# Fitting a nanobody to the ribosomal silencing factor RsfS

The surface covered by this nanobody was a stretch of beta sheet with a loop on one side and a helical region on the other. Aromatic and aliphatic side chains filled its middle, and charged ones lined its rim. It belonged to RsfS from an unclassified Candidatus Omnitrophota bacterium.

Target sequence: MTSRNKAILIASAARAKKAEGVVVLDMRKVCNFTDFFVISSAASDRKIRTIADAIEDALSKKGLGLKKKEGYREASWVLIDSGNVIAHVFSDDARQFYALERLWSKAAKLKIPRKKK

Starting nanobody: EVQLQASGGGFVQPGGSLRLSCAASGSTFGFYMMGWFRQAPGKEREFVSAIFTIGTDTSYYADSVKGRFTISRDNSKNTVYLQMNSLRAEDTATYYCAPFLLAVAGDDDDYWGQGTQVTVSS

Here is the predicted structure of the unmutated complex.
Amino acid sequence: MTSRNKAILIASAARAKKAEGVVVLDMRKVCNFTDFFVISSAASDRKIRTIADAIEDALSKKGLGLKKKEGYREASWVLIDSGNVIAHVFSDDARQFYALERLWSKAAKLKIPRKKK
Amino acid sequence: EVQLQASGGGFVQPGGSLRLSCAASGSTFGFYMMGWFRQAPGKEREFVSAIFTIGTDTSYYADSVKGRFTISRDNSKNTVYLQMNSLRAEDTATYYCAPFLLAVAGDDDDYWGQGTQVTVSS
Repeated sequence: MTSRNKAILIASAARAKKAEGVVVLDMRKVCNFTDFFVISSAASDRKIRTIADAIEDALSKKGLGLKKKEGYREASWVLIDSGNVIAHVFSDDARQFYALERLWSKAAKLKIPRKKK
Repeated sequence: EVQLQASGGGFVQPGGSLRLSCAASGSTFGFYMMGWFRQAPGKEREFVSAIFTIGTDTSYYADSVKGRFTISRDNSKNTVYLQMNSLRAEDTATYYCAPFLLAVAGDDDDYWGQGTQVTVSS
């Protein structure tokens, strides 16, 4: 499975559980440790954990493993590191605290690449 | 606009060590993940290392620096560090720190600051 198709799989799993603000960021020109970030948020701890579970389940059903999962218990920010795609599920409080709306606004601009070369 | 100033650069011989630091005051914008980047003359800026600033100290490294560089953080001081060991001539560059997702959002010169020069020469 390509890293792009894995990112779509993860984003779709998050959207299916009504994650908010689902964004796929292309990291391939920024760093070498992953190809894509998938970023989303939710209003409650329960919803955040449900989204994280759905992402992990979707990967498992494709025979894909995780390198790392962090923050699941606290459900303020859950990191799901699958290697070439890293998913982030944030609480609304973390979104406000880190001003993530400004970052996501900039990321949306990055999702409209101009491939003129 | 938030700019983070890297400091601690200098001249060192191959095999030497330097410790860079990057401090911010008063702002939490983008702090959940911080990155070090570098730019050599005539080259594009490239990723060096990144660290999450909440949760455990999850960190990532460019392949060219793995095993030689160590990123760390002190959240009580809003400071990120880069310990650079076993330095090589190809590590010569201006080093920048930034909130990592600003690097992804595209380049606005107002975010990067002036950086700190690292020169490795025999």

Every verdict on binding here came from a prediction, as did every structure, and nothing was measured. Each mutant was built on the best design so far, called the baseline. All replacements were in the binder, and numbering runs sequentially along each chain, without an antibody scheme.

## 1. Y32H and I54M

My read on Y32H with I54M: probably no real difference in predicted affinity. In CDR1, Y32 had rested against target W77, F90, Y98 and L100, of which the smaller histidine kept only W77. In CDR2, M54 stayed on target W77 and traded Y98 for E70 and L79. New packing by binder M33 and F52 may have offset the losses. The starting design remained the baseline.

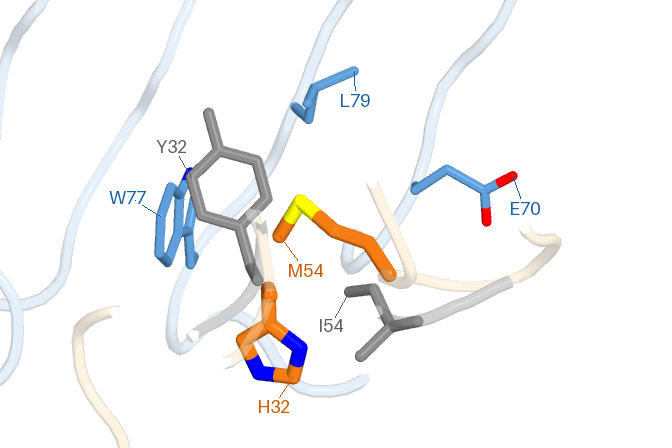
Y32H and I54M near target E70, W77 and L79, with the old binder laid onto the new pose, old side chains gray, new ones orange and target residues blue. Throughout, dashed lines are the polar contacts of just the one model drawn; the description keeps to bonds found in a majority of the models.

## 2. G30S and F52L

In the presence of G30S and F52L, modelled binding appeared unaffected. Binder position 30 only grazed the target either way. Leucine at 52 lost target H88 but held W77 and L79, suggesting that a nonaromatic hydrophobic side chain could serve here. Neither replacement was kept.

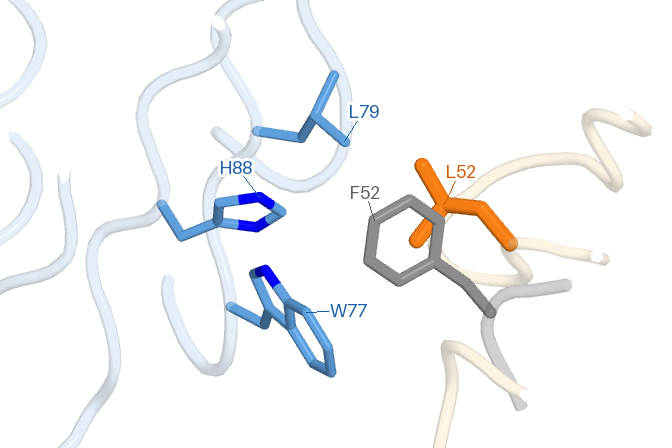
F52L beside target W77, L79 and H88.

## 3. L101A and L102G

Carrying L101A and L102G, the nanobody was predicted to bind like the baseline, which stayed in place. In CDR3, A101 left target F37 but touched L103 and W104, while G102 had no steady partner. The pose shifted, and extra packing by binder F52 and I54 may have compensated for the trimmed leucines.

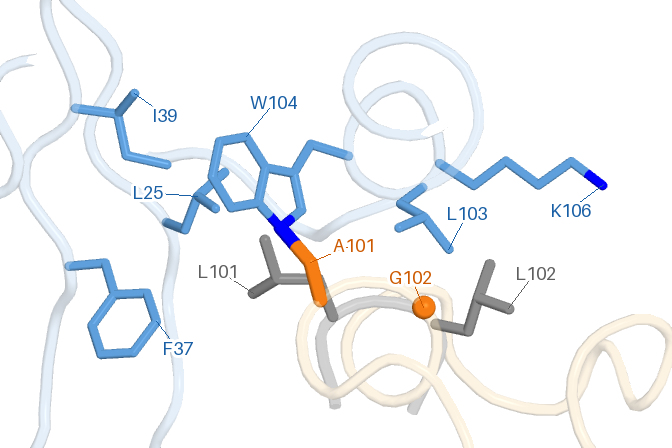
L101A and L102G near target F37, L103 and W104.

## 4. I54R and A105G

I54R with A105G was computed to be binding-neutral and was not kept. R54 formed a salt bridge with target E74 and a hydrogen bond to the backbone of W77. However, G105 gave up alanine's packing on target K106, and in the shifted pose binder F52 left target W77. These changes may have cancelled out.

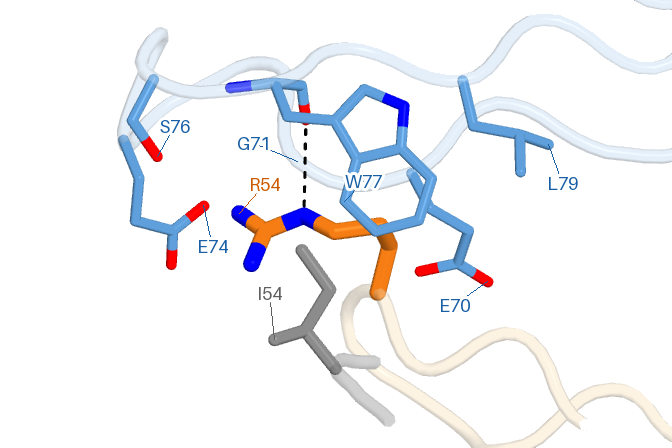
I54R near target E70, E74 and W77, with the old binder laid onto the new pose.

## 5. F100R and L102F

Under F100R and L102F, predicted affinity moved sharply downward. Binder F100 had sat among target M27, V30, C31, F33 and F37, and binder L102 against target L103. The mutant could not be placed reliably, so its contacts were unknown. Putting a charge into that greasy patch was a plausible cause, though L102F may have contributed.

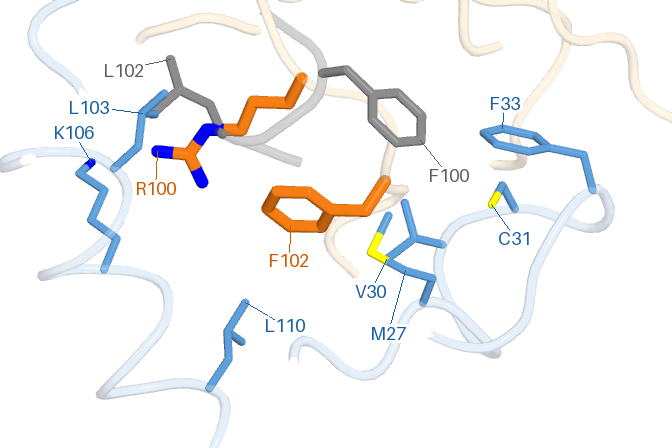
F100R and L102F laid onto the earlier pose, near target M27, F33 and L103.

## 6. I54P and L102Q

In the mutant with I54P and L102Q, the predicted hold on the target was stronger. P54 lay against target E70, W77 and L79, while Q102 left target L103 and merely brushed Y98. Binder F52 gained target F33 and F37, and binder F29 gained target F97. Proline's rigidity may have settled CDR2, but neither replacement was tested alone. This became the baseline.

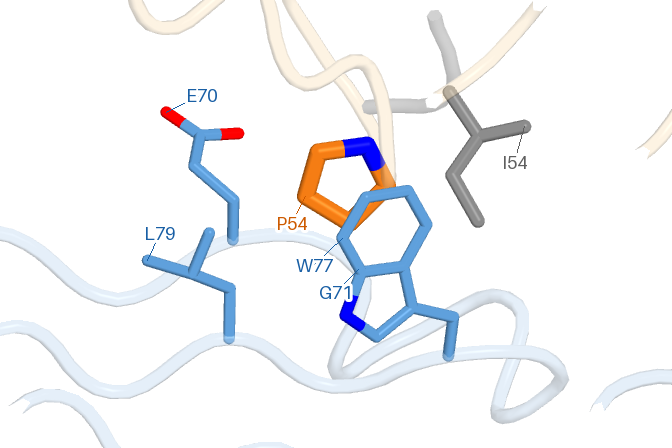
I54P near target E70, W77 and L79, with the old binder laid onto the new pose.

## 7. D57N and D107A

I read D57N with D107A as probably no real change in computed affinity. N57 lost a backbone hydrogen bond to target K68, and A107 lost a salt bridge to target K106. Such links at the rim compete with water, which may explain why they seemed dispensable. The baseline kept both aspartates.

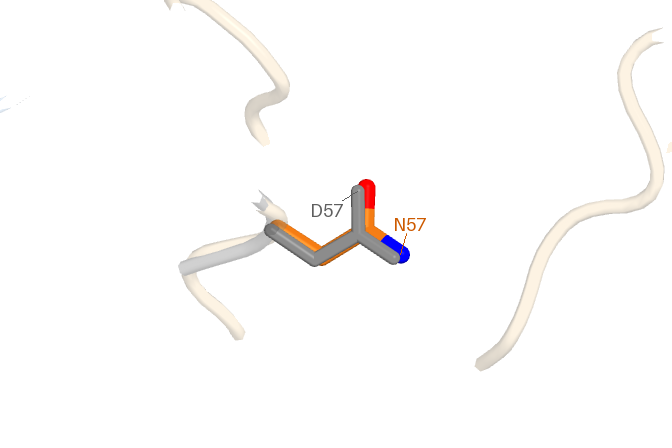
D57N, with no target residue close enough to be drawn.

## 8. S27Y and P54F

With S27Y and P54F present, modelled binding appeared diminished. In CDR1, Y27 lost serine's contact with target F97. The bulky F54 only skimmed the surface where proline had nestled, and binder T56 and D57 lost their backbone hydrogen bonds to target E70 and K68, suggesting a disturbed CDR2.

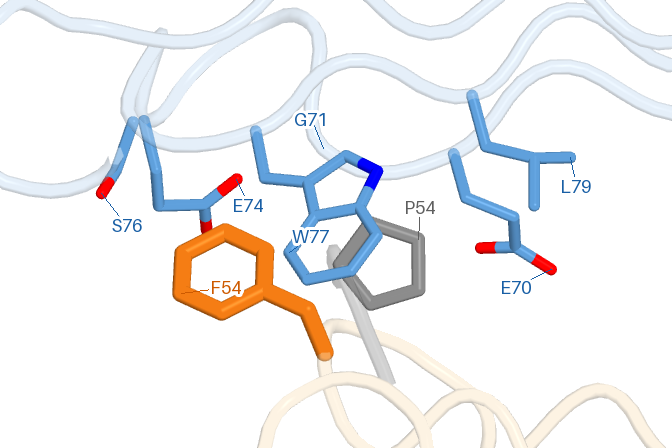
P54F near target E70, S76 and W77.

## 9. S27I and F100Y

Carrying S27I and F100Y, the nanobody was expected to bind worse than the baseline. I27 made no lasting contact with target F97. Y100 kept target F33 and F37 but lost M27, and the binder's framework residue F47 came off target C31. The added hydroxyl may have suited this nonpolar patch poorly.

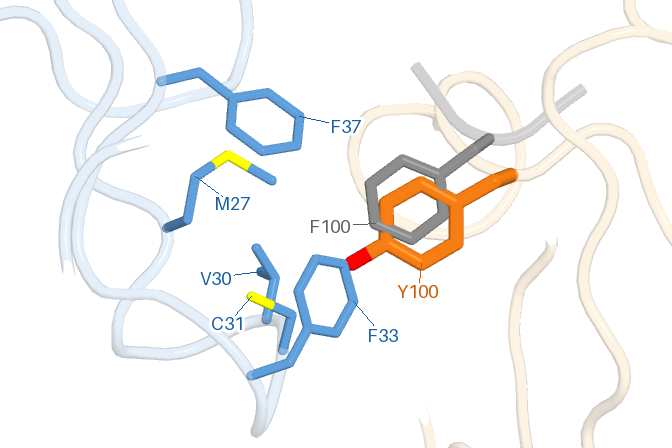
F100Y among target M27, C31, F33 and F37.

## 10. F29L and F100N

F29L with F100N was a predicted loss for binding. Binder F29 had covered target A94, F97 and Y98, with a backbone hydrogen bond to the last, whereas leucine reached only F97. The small, polar N100 abandoned target M27, F33 and F37 for L103. Either missing ring could have accounted for the decline.

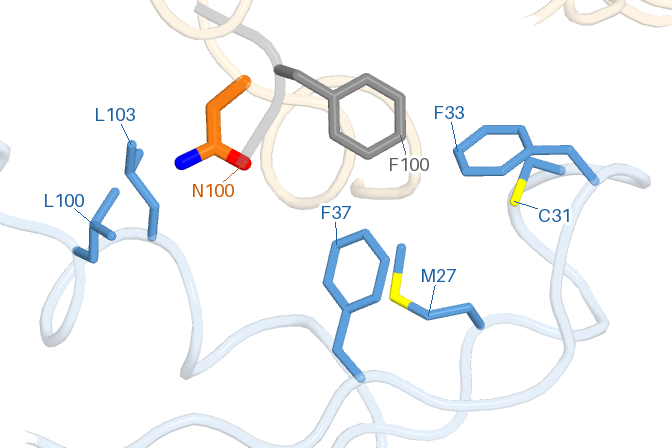
F100N near target M27, F33, F37 and L103.

## 11. G30M and F52N

Under G30M and F52N, computed affinity fell steeply. Binder position 30 remained peripheral. F52, however, had spanned target F33, F37, W77, L79 and H88, and asparagine made only glancing contacts. Losing that hydrophobic cover seemed the likelier cause.

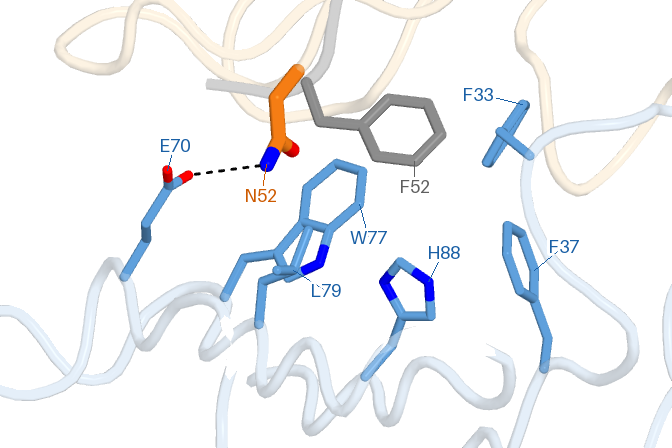
F52N near target F33, F37, W77, L79 and H88.

## 12. S27T and F52D

In the mutant with S27T and F52D, the modelled hold on the target was far weaker. T27 let go of target F97, and D52 exchanged the ring's packing for a salt bridge with target K68. The pose shifted, and binder M33 and P54 came off target W77. An ion pair apparently could not replace the nonpolar contact.

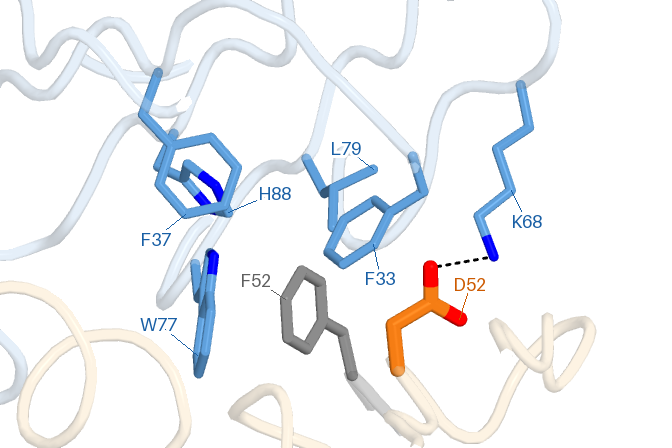
F52D near target F37, K68, W77 and L79.

## 13. S27R and P54L

My read on S27R with P54L: probably a loss in predicted affinity. R27 lost target F97. L54 touched the same target residues as proline, yet binder T56 and D57 lost their backbone hydrogen bonds and T58 slipped off target K68. This hinted that proline mattered more for loop shape than for its own contacts.

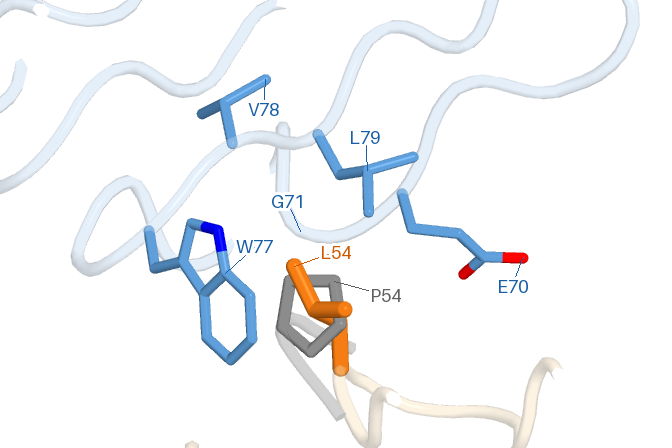
P54L beside target E70, W77 and L79.

## 14. Y32P and P54T

In the presence of Y32P and P54T, computed binding appeared reduced. P32 settled on target W77, which tyrosine only brushed in this baseline, but binder F29 lost target F97. T54 kept target W77 and L79 without E70, and the same CDR2 backbone hydrogen bonds disappeared. Either loop could have been responsible.

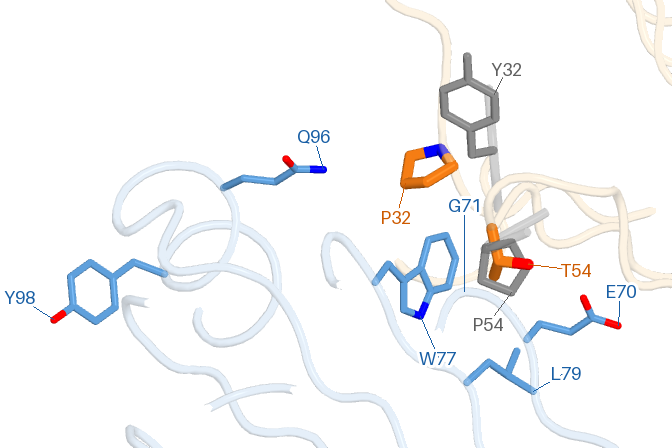
P54T and Y32P near target E70, W77, L79 and Y98.

## 15. F29I and F100Y

Carrying F29I and F100Y, the nanobody was predicted to bind less well than the baseline. I29 kept target F97 but lost A94 and Y98. This time Y100 retained target M27, F33 and F37, so the contacts pointed toward binder position 29, although a cost for burying the hydroxyl remained possible.

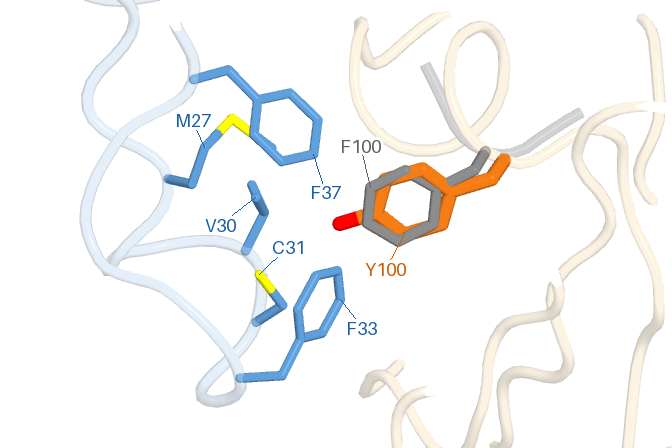
F100Y beside target M27, F33 and F37.

## 16. P54R and L101F

P54R with L101F was a loss for modelled binding. R54 left target E70, W77 and L79 for a faint touch on S76, and binder T56 lost its hydrogen bonds to target E70. F101 added target F90 and L103 to leucine's partners, so the damage more likely arose in CDR2.

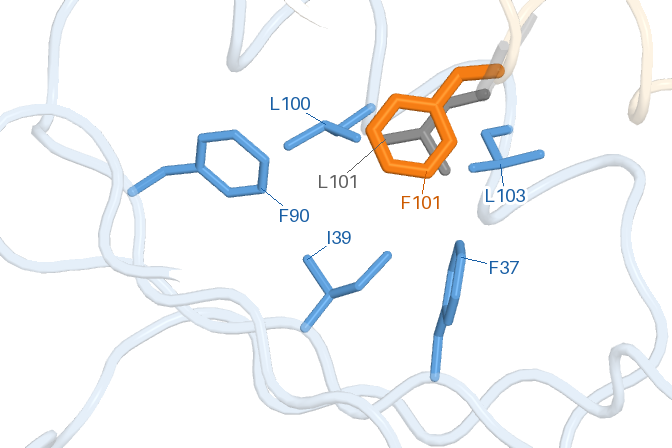
L101F among target F37, I39, F90, L100 and L103.

## 17. G55D and Q102L

Under G55D and Q102L, expected affinity moved downward. The restored L102 leaned on target Y98 and L103, but binder F52 lost target F33, F37 and H88. D55 sat loosely beside target E70, where charge repulsion or the loss of glycine's flexibility may have unsettled CDR2.

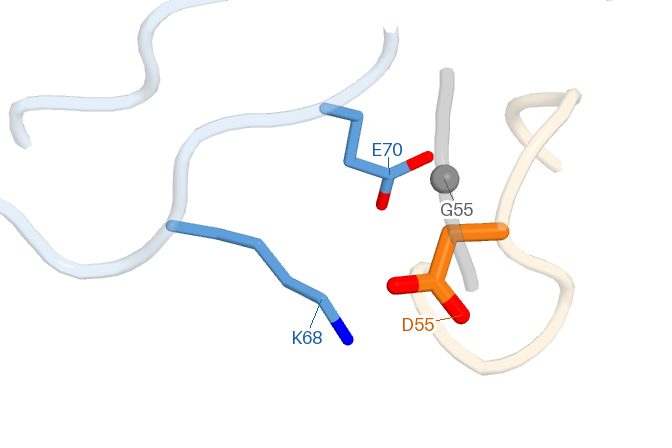
G55D near target K68 and E70, with the old binder laid onto the new pose.

## 18. L101F and A105T

In the mutant with L101F and A105T, the predicted grip on the target was stronger. Binder L101 had touched target F37, I39 and L100. Phenylalanine gave up I39 but added W77, H88, F90 and L103, plausibly filling this aromatic surface better. T105 extended alanine's contact with target L103 to R102 and K106, and binder Q102 gained a hydrogen bond to the backbone of target A99. Both replacements entered the baseline, their separate contributions unresolved.

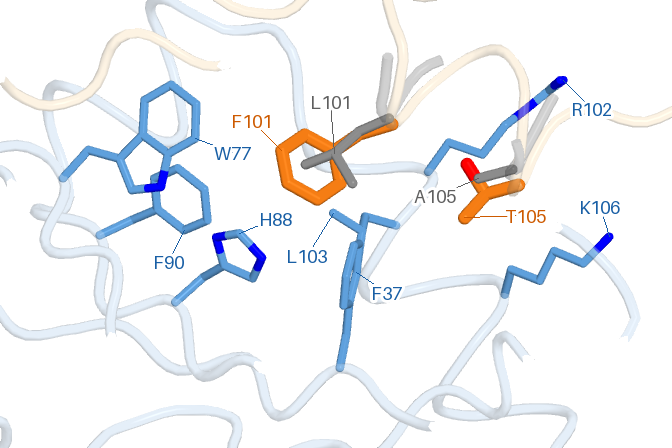
L101F and A105T near target F37, W77, F90, R102 and K106.

## 19. F29Y and T105E

I read F29Y with T105E as a probable loss in computed affinity. Y29 kept target F97 and Y98, gaining a backbone hydrogen bond to the latter but losing A99. E105 touched only target L103, forming no salt bridge with R102 or K106 despite its opposite charge. Binder F101 also came off target W77 and H88, so thinner packing may have been the cost.

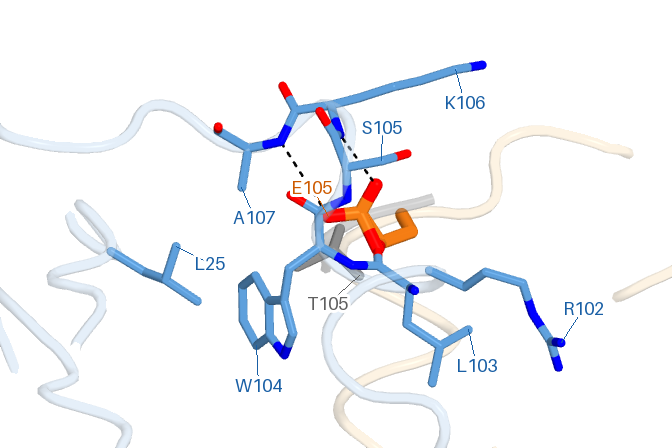
T105E near target R102, L103 and K106.

## What the target wants from a binder

The best design was mutant 18, carrying I54P, L101F, L102Q and A105T. Its interface was modelled with confidence, and it was predicted to bind far better than the start.

Final nanobody: EVQLQASGGGFVQPGGSLRLSCAASGSTFGFYMMGWFRQAPGKEREFVSAIFTPGTDTSYYADSVKGRFTISRDNSKNTVYLQMNSLRAEDTATYYCAPFFQAVTGDDDDYWGQGTQVTVSS

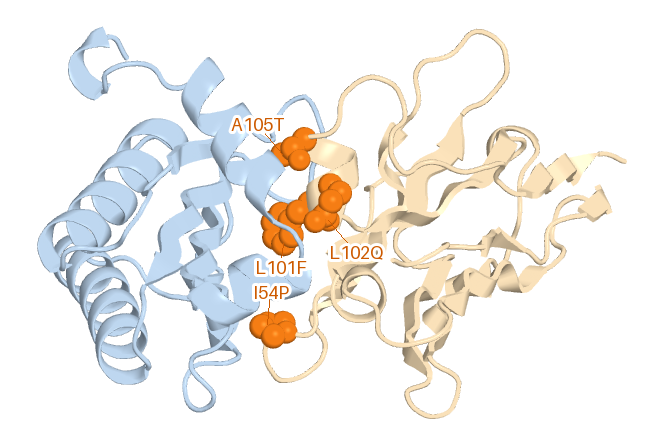
The final complex, with the target pale blue, the binder pale orange and side chains that differ from the start as orange spheres.

The predictions favored broad hydrophobic cover of the target's sheet and neighboring loop. Binder F52 lay across target F33, F37, W77 and L79, binder F100 met target M27, F33 and F37, and binder F101 linked the sheet to target L100 and L103. Phenylalanine was the favored choice at these sites, although leucine at 52 and alanine at 101 were tolerated in the starting design.

Around that core, they favored binder F29 against target F97 and Y98, proline and glycine at binder positions 54 and 55, glutamine at 102 within reach of the target's backbone, and a small, uncharged side chain at 105. Adding or removing salt bridges at the rim brought no evident benefit.

Because the replacements came in pairs, the warnings are inferences. The predictions argued against polar or charged side chains at binder positions 52 and 100, acids at 55 and 105, enlarging S27, and replacing F29 or P54. Above all, they favored keeping the target's nonpolar center covered by nonpolar side chains.